Designing an antibody Fv against a Rhodobacterales antitoxin domain protein

The target is an antitoxin Xre/MbcA/ParS-like toxin-binding domain-containing protein from Rhodobacterales: MINKPTGGTSRANHERDGSGLTDLCARLVQKYVLDCQKFSAFYTGTATRPVWDRILNEVTGNEELAAEFSMRPQPYFDGQSIVSHCTTQEGIQAVEGFLTQVEYGVYA

The starting Fv, numbered sequentially along each chain, is: VH: QVQLVQSGAEVKKPGASVKVSCKASGYTDLFYYYHWVRQAPGQGLEWMGRINPASGKAKYAPRLQDRVTMTRDTSTSTVYMELSSLRSEDTAVYYCARGSIMPGISDLVWGQGTTVTVSS VL: DVVMTQSPLSLPVTLGQPASISCKSSQSLLHSDGNNYLNWFQQRPGQSPRRLIYKASNRASGVPDRFSGSGSGTDFTLKISRVEAEDVGVYYCMQSIQVHPTFGQGTRLEIK

The predicted pose of the binder on its target:
Amino acid sequence: MINKPTGGTSRANHERDGSGLTDLCARLVQKYVLDCQKFSAFYTGTATRPVWDRILNEVTGNEELAAEFSMRPQPYFDGQSIVSHCTTQEGIQAVEGFLTQVEYGVYA
Amino acid sequence: QVQLVQSGAEVKKPGASVKVSCKASGYTDLFYYYHWVRQAPGQGLEWMGRINPASGKAKYAPRLQDRVTMTRDTSTSTVYMELSSLRSEDTAVYYCARGSIMPGISDLVWGQGTTVTVSS
Amino acid sequence: DVVMTQSPLSLPVTLGQPASISCKSSQSLLHSDGNNYLNWFQQRPGQSPRRLIYKASNRASGVPDRFSGSGSGTDFTLKISRVEAEDVGVYYCMQSIQVHPTFGQGTRLEIK
């Protein structure tokens, strides 16, 4: 809702620090919702659930850490997260290879 | 920024065990592997294994898997390597090294080494 | 087990001259991701090893550009364009393509 001034000139000025903060918060909320939707699909997907289980059991040992690990930008994937990469079968295979390298713990 | 400080030198008899510590100073998160690499006098480097301090899971070199155990204490940022049933050929400098678990990241830091001497 | 073979095992070099060290693996180090998982380490006398090169050709942070790595598959080379006194030490290659990484036997670089 745009609150335009009705009796003064203060309504003519818009986009103050508070207004800019509100827009930024709205964008952050939208991004978070989209990220949660991607994660939910990854967590529940038949093809991707084994990837989640592998991260949880072999890499992090903790569900909160596993969620953070799966969602964080990965330099190996040019800044994409594992969750984002796993939206295709080719991406799932690439992530499986990545996790094999992680689990082996070699100097890569 | 991060430094790995290992425990001091050890002298052991055959059949005994040794436990070497490796403490990370400074800020560290849990997404690093700690490797153990040893070097007998005048010899090359031998990878012994590594531990993931987040999960507590370790992998060991097949030649040593029956005698080596790696553990960690996340509250003190310390990892441990224990080698049992010591033999004279286990005389070596034991190094820990920390690397990111992420492939392609080159951040690798080494400890100062711990001399273990096994002699009768 | 991947066997890593270095040559030469001893390398006397005149200061300011180039040096070249070969490393051969018993199996390909080329991963399906297109990278060769071959590392080079330097160990100066009395010091811990440090990594010079990863993924065959990438210099680690803080490594001078006179060090370069090349090669693919089973044949790899470390080159030092102009050897300096601080380069004295033992150089190791190491494969990281498999769960159990293995080192070459080392090349001792000395100033003659």

All structures and binding outcomes here come from computation, not measurement.

Round 1 introduces H:F31M/H:K59R/H:I101W/L:V99M, which is predicted to impair binding. (H: and L: mark the binder's heavy and light chains; target residues have no prefix.) Beforehand, H:F31 rests against T60, F69 and R72, H:I101 against V102, and L:V99 against Y104, while H:K59 only grazes E103. The mutant cannot be placed reliably on the target, and no single mutation can be blamed. The starting Fv remains the working design.

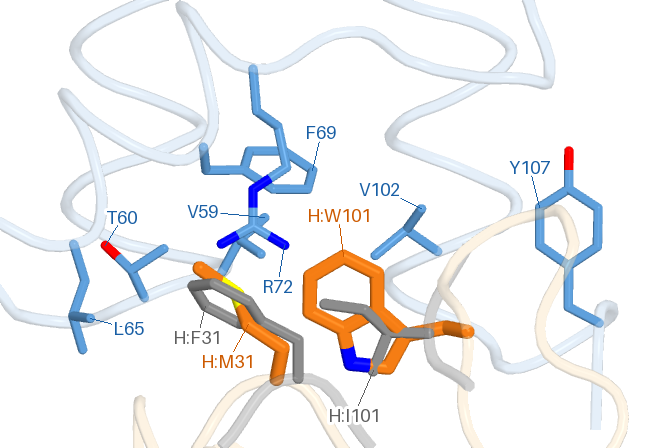
H:F31M and H:I101W near T60, F69, R72 and V102, with old side chains gray, new ones orange and target residues blue. Only one of the repeated predictions is pictured each time, with dashes for its possible hydrogen bonds; the description keeps to bonds found in a majority of the models.

In round 2, H:F31I/H:I105F reduces predicted target engagement. An aromatic ring leaves the F69 patch in CDR-H1, and another appears in CDR-H3, where H:I105 only skims A108. Losing the first ring is a plausible cause, but the new contacts are too uncertain to confirm it.

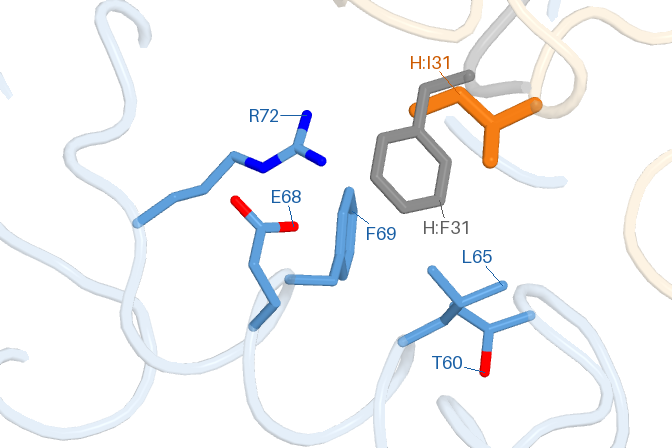
H:F31I beside target T60, F69 and R72.

In round 3, the binder with H:I101Y is predicted to be comparable to the working design. Tyrosine keeps the V102 contact, reaches F69 and hydrogen-bonds to Q74. However, H:M102 loses F69, and H:P103 loses Y76 and V102. The gains seem to come at the neighbours' expense, and isoleucine stays.

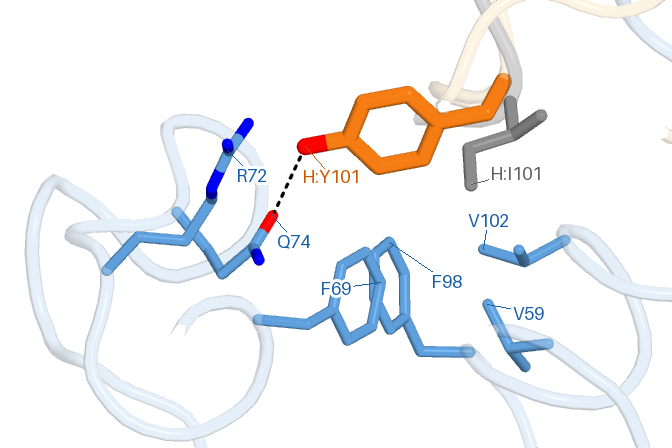
H:I101Y with target F69, Q74 and V102.

Swapped into the working design in round 4, L:V99I boosts predicted binding and is carried forward. Both side chains lie against Y104, but isoleucine offers a little more nonpolar surface. Elsewhere, H:Y33 and L:R51 gain hydrogen bonds to the backbone of E103 and Y107 respectively, while H:K57 loses its bond to the N57 backbone. The benefit may come from this wider adjustment.

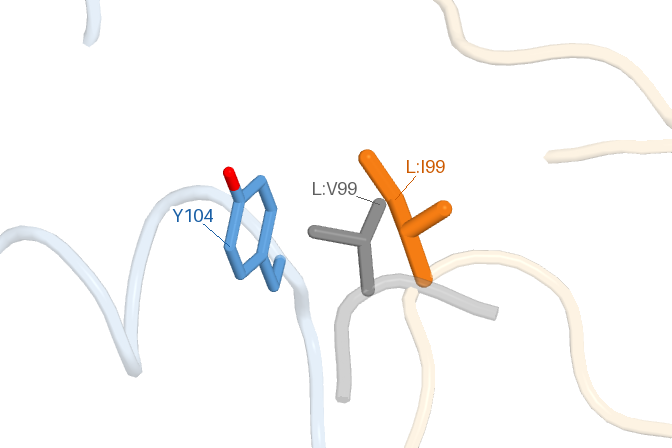
L:V99I next to target Y104.

In round 5, H:K59E/H:I101W leaves modelled engagement about the same and is not kept. Neither residue at H:59 holds a steady target contact. Tryptophan extends beyond V102 to V59, T60 and F69, and CDR-H1 gains contacts with L65, E68 and R72. Yet H:F31 and H:A54 lose T60, and H:M102 loses F69. Again, a larger residue at H:101 appears mainly to redistribute contacts.

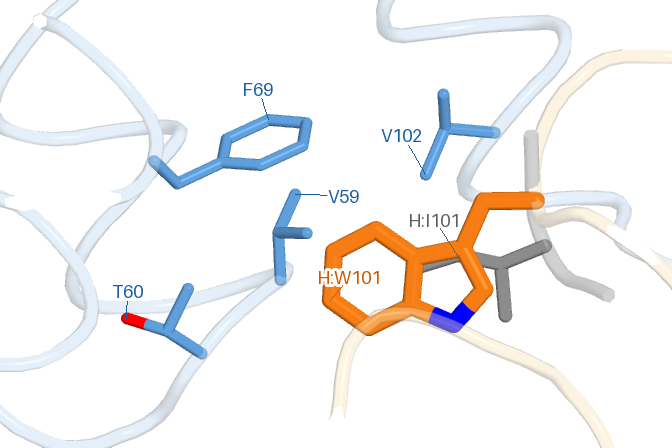
H:I101W among target V59, T60, F69 and V102.

In round 6, the binder with H:M102E/L:Y37L is a stronger predicted hit and becomes the working design. Methionine meets only F69; glutamate keeps that contact and adds a salt bridge to R72 and a hydrogen bond to Q74. Its methylene groups suit the ring, while its carboxylate suits the polar neighbours. H:D29 also pairs with R72, and H:L30 and H:F31 reach L65 as H:F31 leaves T60. L:L37 gives up most of the contact with Y107, so glutamate is the likelier contributor, though it is not tested alone.

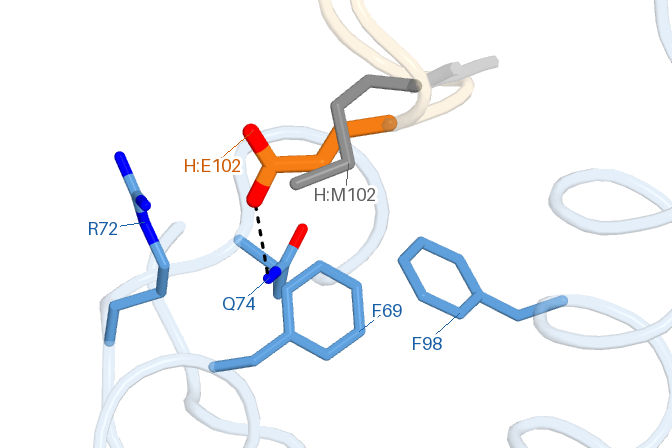
H:M102E with target F69, R72 and Q74.

Placed in the working design in round 7, H:G104L is expected to impair binding. Glycine hardly reaches P75 and Y76, whereas leucine settles against both, but H:E102 loses its packing against Q74. Glycine permits backbone shapes that other residues resist, so the loop may need its flexibility or small size more than added contact.

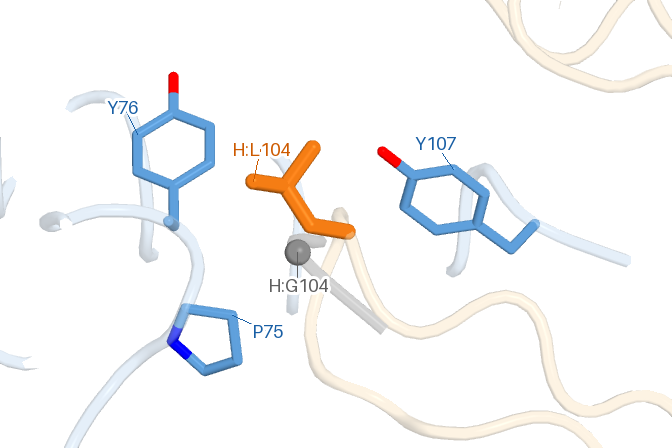
H:G104L near target P75, Y76 and Y107.

In round 8, H:F31L/L:I99V lowers computed engagement. Phenylalanine now spans L65, E68, F69 and R72, of which leucine retains only F69, and the salt bridge from H:D29 to R72 disappears. H:K57 trades its N57 backbone bond for contact with E58, while L:V99 still meets Y104. The contacts point toward the missing ring, although the light-chain reversion may share the cost.

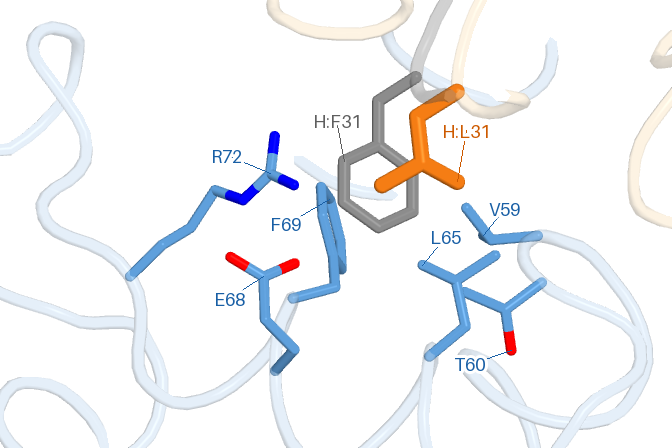
H:F31L with target L65, E68, F69 and R72.

In round 9, the binder with H:A54D/H:K57R/H:I101Y/H:G104W is a far weaker predicted hit. The mutations put a charge where alanine meets T60, replace the lysine that holds N57 and E58, and add bulk to CDR-H3 near F69, V102 and P75. Crowding is plausible, but no dependable bound arrangement emerges to show it.

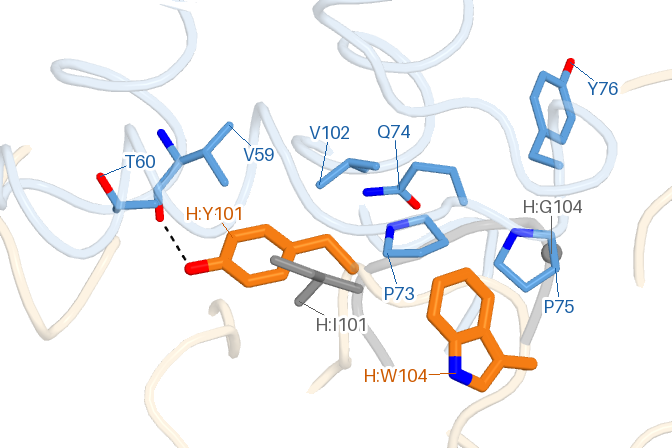
H:I101Y and H:G104W near target Q74, P75, Y76 and V102.

Introduced in round 10, H:L30F/L:H31S makes little difference to predicted binding and is set aside. Phenylalanine lies against L65 just as leucine does, while serine drops the histidine's contact with Q101. Either both positions are tolerant or their effects cancel.

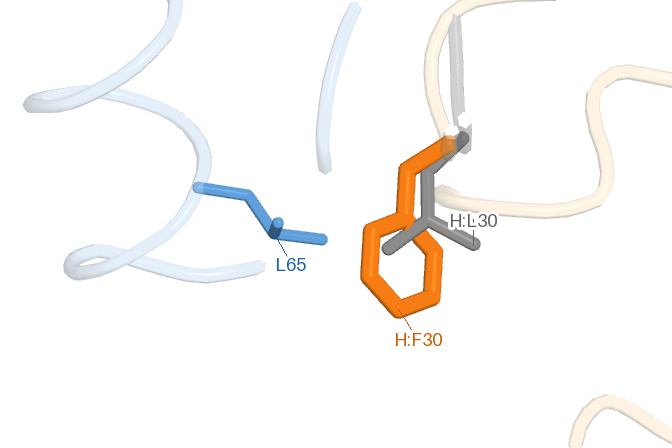
H:L30F beside target L65.

In round 11, H:F31M/H:Y33I/H:P103L/L:D33S sharply reduces modelled engagement. Methionine reaches only T60 and F69. Isoleucine touches G105 but has no hydroxyl to bond with the V102 backbone. Proline nestles among Y76, F98, Q101, V102 and Y107, whereas leucine finds only P75. Serine loses the aspartate's hydrogen bonds to Y76 and Q101. The Fv shifts, parting H:D29 from R72 and H:E102 from Q74, and new contacts around Y104 and G105 apparently cannot compensate.

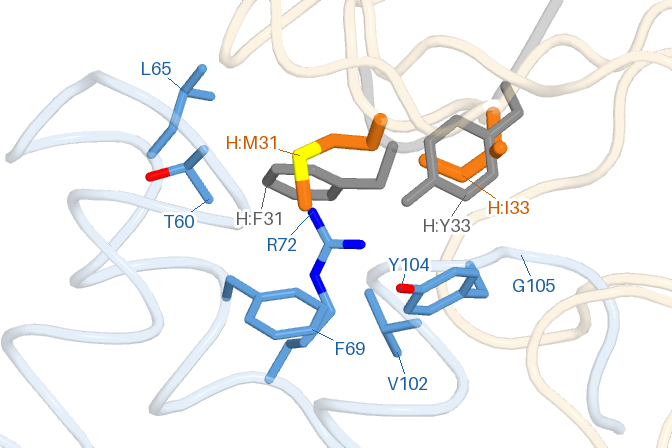
H:F31M and H:Y33I with target T60, F69, V102 and G105.

In round 12, the binder with H:K57H is a weaker hit by prediction. Lysine in CDR-H2 forms a salt bridge with E58 and a hydrogen bond to the N57 backbone; histidine, shorter and mostly uncharged, merely brushes both residues. This isolated mutation suggests that reach and positive charge matter here.

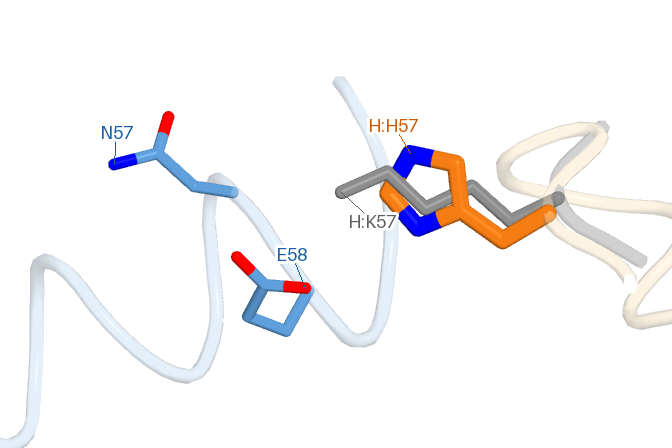
H:K57H next to target N57 and E58.

Swapped in during round 13, H:R50K/H:G104K is predicted to impair binding severely. Arginine donates a hydrogen bond to the E103 backbone, and lysine keeps its charge without its broad, flat donor group. The glycine near P75 and Y76 is also replaced. The mutant's placement is uncertain, so contacts cannot separate these possible causes.

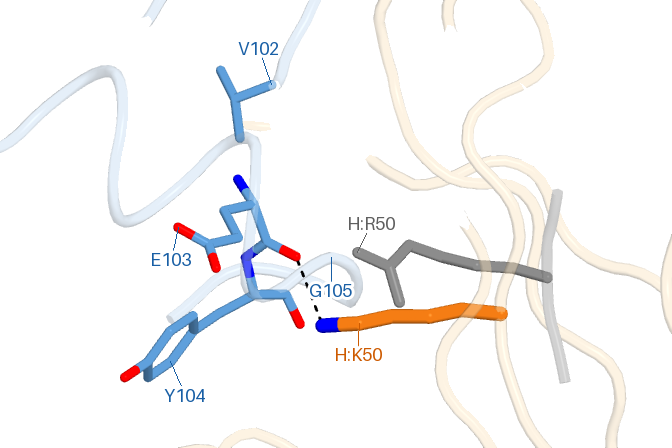
H:R50K near target V102, E103, Y104 and G105.

In round 14, H:F31Y/H:I101Y greatly reduces expected engagement. Both original residues touch F69, and the mutant yields no trustworthy complex. H:I101Y alone is neutral in round 3, so the new hydroxyl at H:31, or crowding between the tyrosines, may be responsible, though the working design has changed since then.

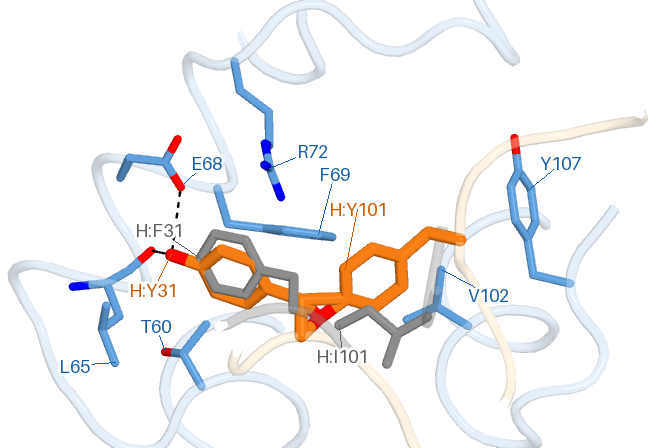
H:F31Y and H:I101Y around target L65, F69, R72 and V102.

In round 15, the binder with H:P53L/H:D107E/L:L37Y/L:I99V is a far stronger predicted hit and becomes the working design. The light chain returns to its starting sequence, with L:Y37 again lying against Y107 and L:V99 still meeting Y104. H:S55 gains T60, while L:H31 and L:D33 let go of Q101. Neither H:53 nor H:107 has a steady target contact before or after, so the contacts do not explain so large a gain. A change in loop shape is one possibility.

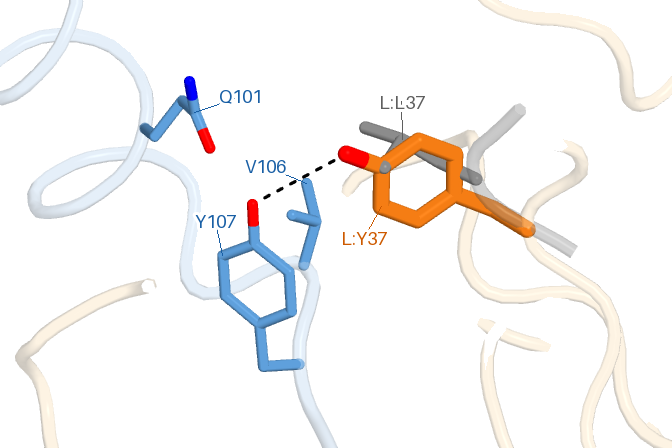
L:L37Y with target Q101, V106 and Y107.

Applied to the working design in round 16, H:E102M/L:I97V weakens predicted binding. Methionine keeps F69 but forfeits the R72 salt bridge and Q74 hydrogen bond, and H:F31 loses E68. Valine loses only a marginal contact with V106. Read alongside round 6, this supports glutamate at H:102, though each comparison includes another mutation.

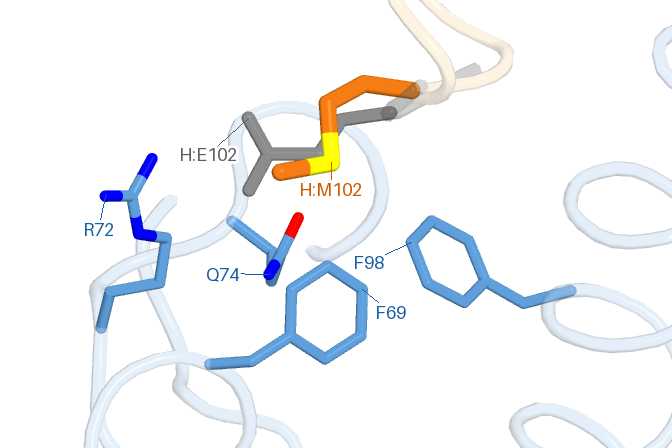
H:E102M beside target F69, R72 and Q74.

In round 17, H:S55R/H:G104Y reduces computed engagement. Arginine keeps serine's T60 contact and adds E58, V59 and a bond to the N57 backbone. Unlike glycine, tyrosine bonds to Q74 and covers P75, Y76 and F98. However, H:P103 loses V102, H:I105 loses P75, and L:Y37 yields Y107 to other binder residues. The added bulk may disturb a better existing fit.

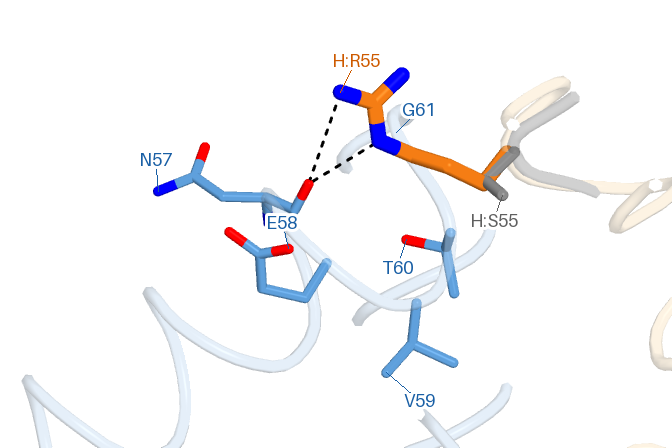
H:S55R along target N57, E58, V59 and T60.

The best design overall comes from round 15 and is predicted to bind far better than the start, with a confidently modelled interface. Its net mutations are H:P53L/H:M102E/H:D107E, and its sequence is: VH: QVQLVQSGAEVKKPGASVKVSCKASGYTDLFYYYHWVRQAPGQGLEWMGRINLASGKAKYAPRLQDRVTMTRDTSTSTVYMELSSLRSEDTAVYYCARGSIEPGISELVWGQGTTVTVSS VL: DVVMTQSPLSLPVTLGQPASISCKSSQSLLHSDGNNYLNWFQQRPGQSPRRLIYKASNRASGVPDRFSGSGSGTDFTLKISRVEAEDVGVYYCMQSIQVHPTFGQGTRLEIK

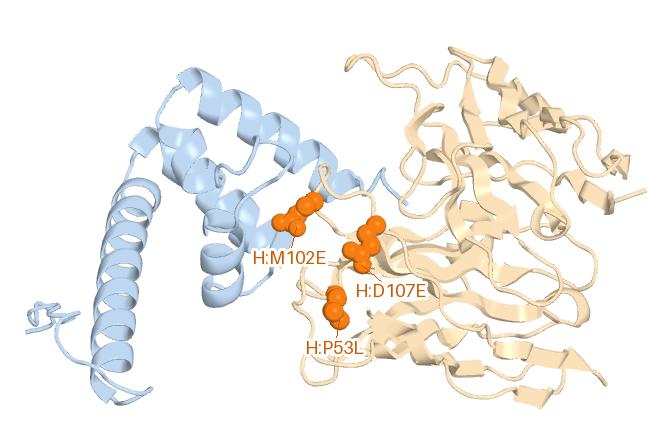
The final complex, with the target pale blue, the binder pale orange and side chains that differ from the start as orange spheres.

Against this target, the predictions favor phenylalanine at H:31, spread across L65, E68, F69 and R72, with acidic H:D29 and H:E102 pairing with R72 and the glutamate also bonding to Q74. They favor a long, positive lysine at H:57 facing E58. The best model also uses H:Y33, H:R50 and H:N52 as hydrogen-bond partners for the target backbone, compact H:P103 among Y76, F98, Q101 and V102, and aromatic L:Y37 against Y107, although none is tested alone. Nonpolar residues suit H:30, H:101 and L:99, with no evident gain from rings at the first two. H:L53 and H:E107 are best kept with the light-chain residues they accompany, since their separate roles are unknown.

The predictions argue against replacing H:F31 or H:G104, as every design that does so fares worse, and against removing the charged partners of E58 and R72. They also give little reason to add bulk that wins new contacts by displacing those of its neighbours.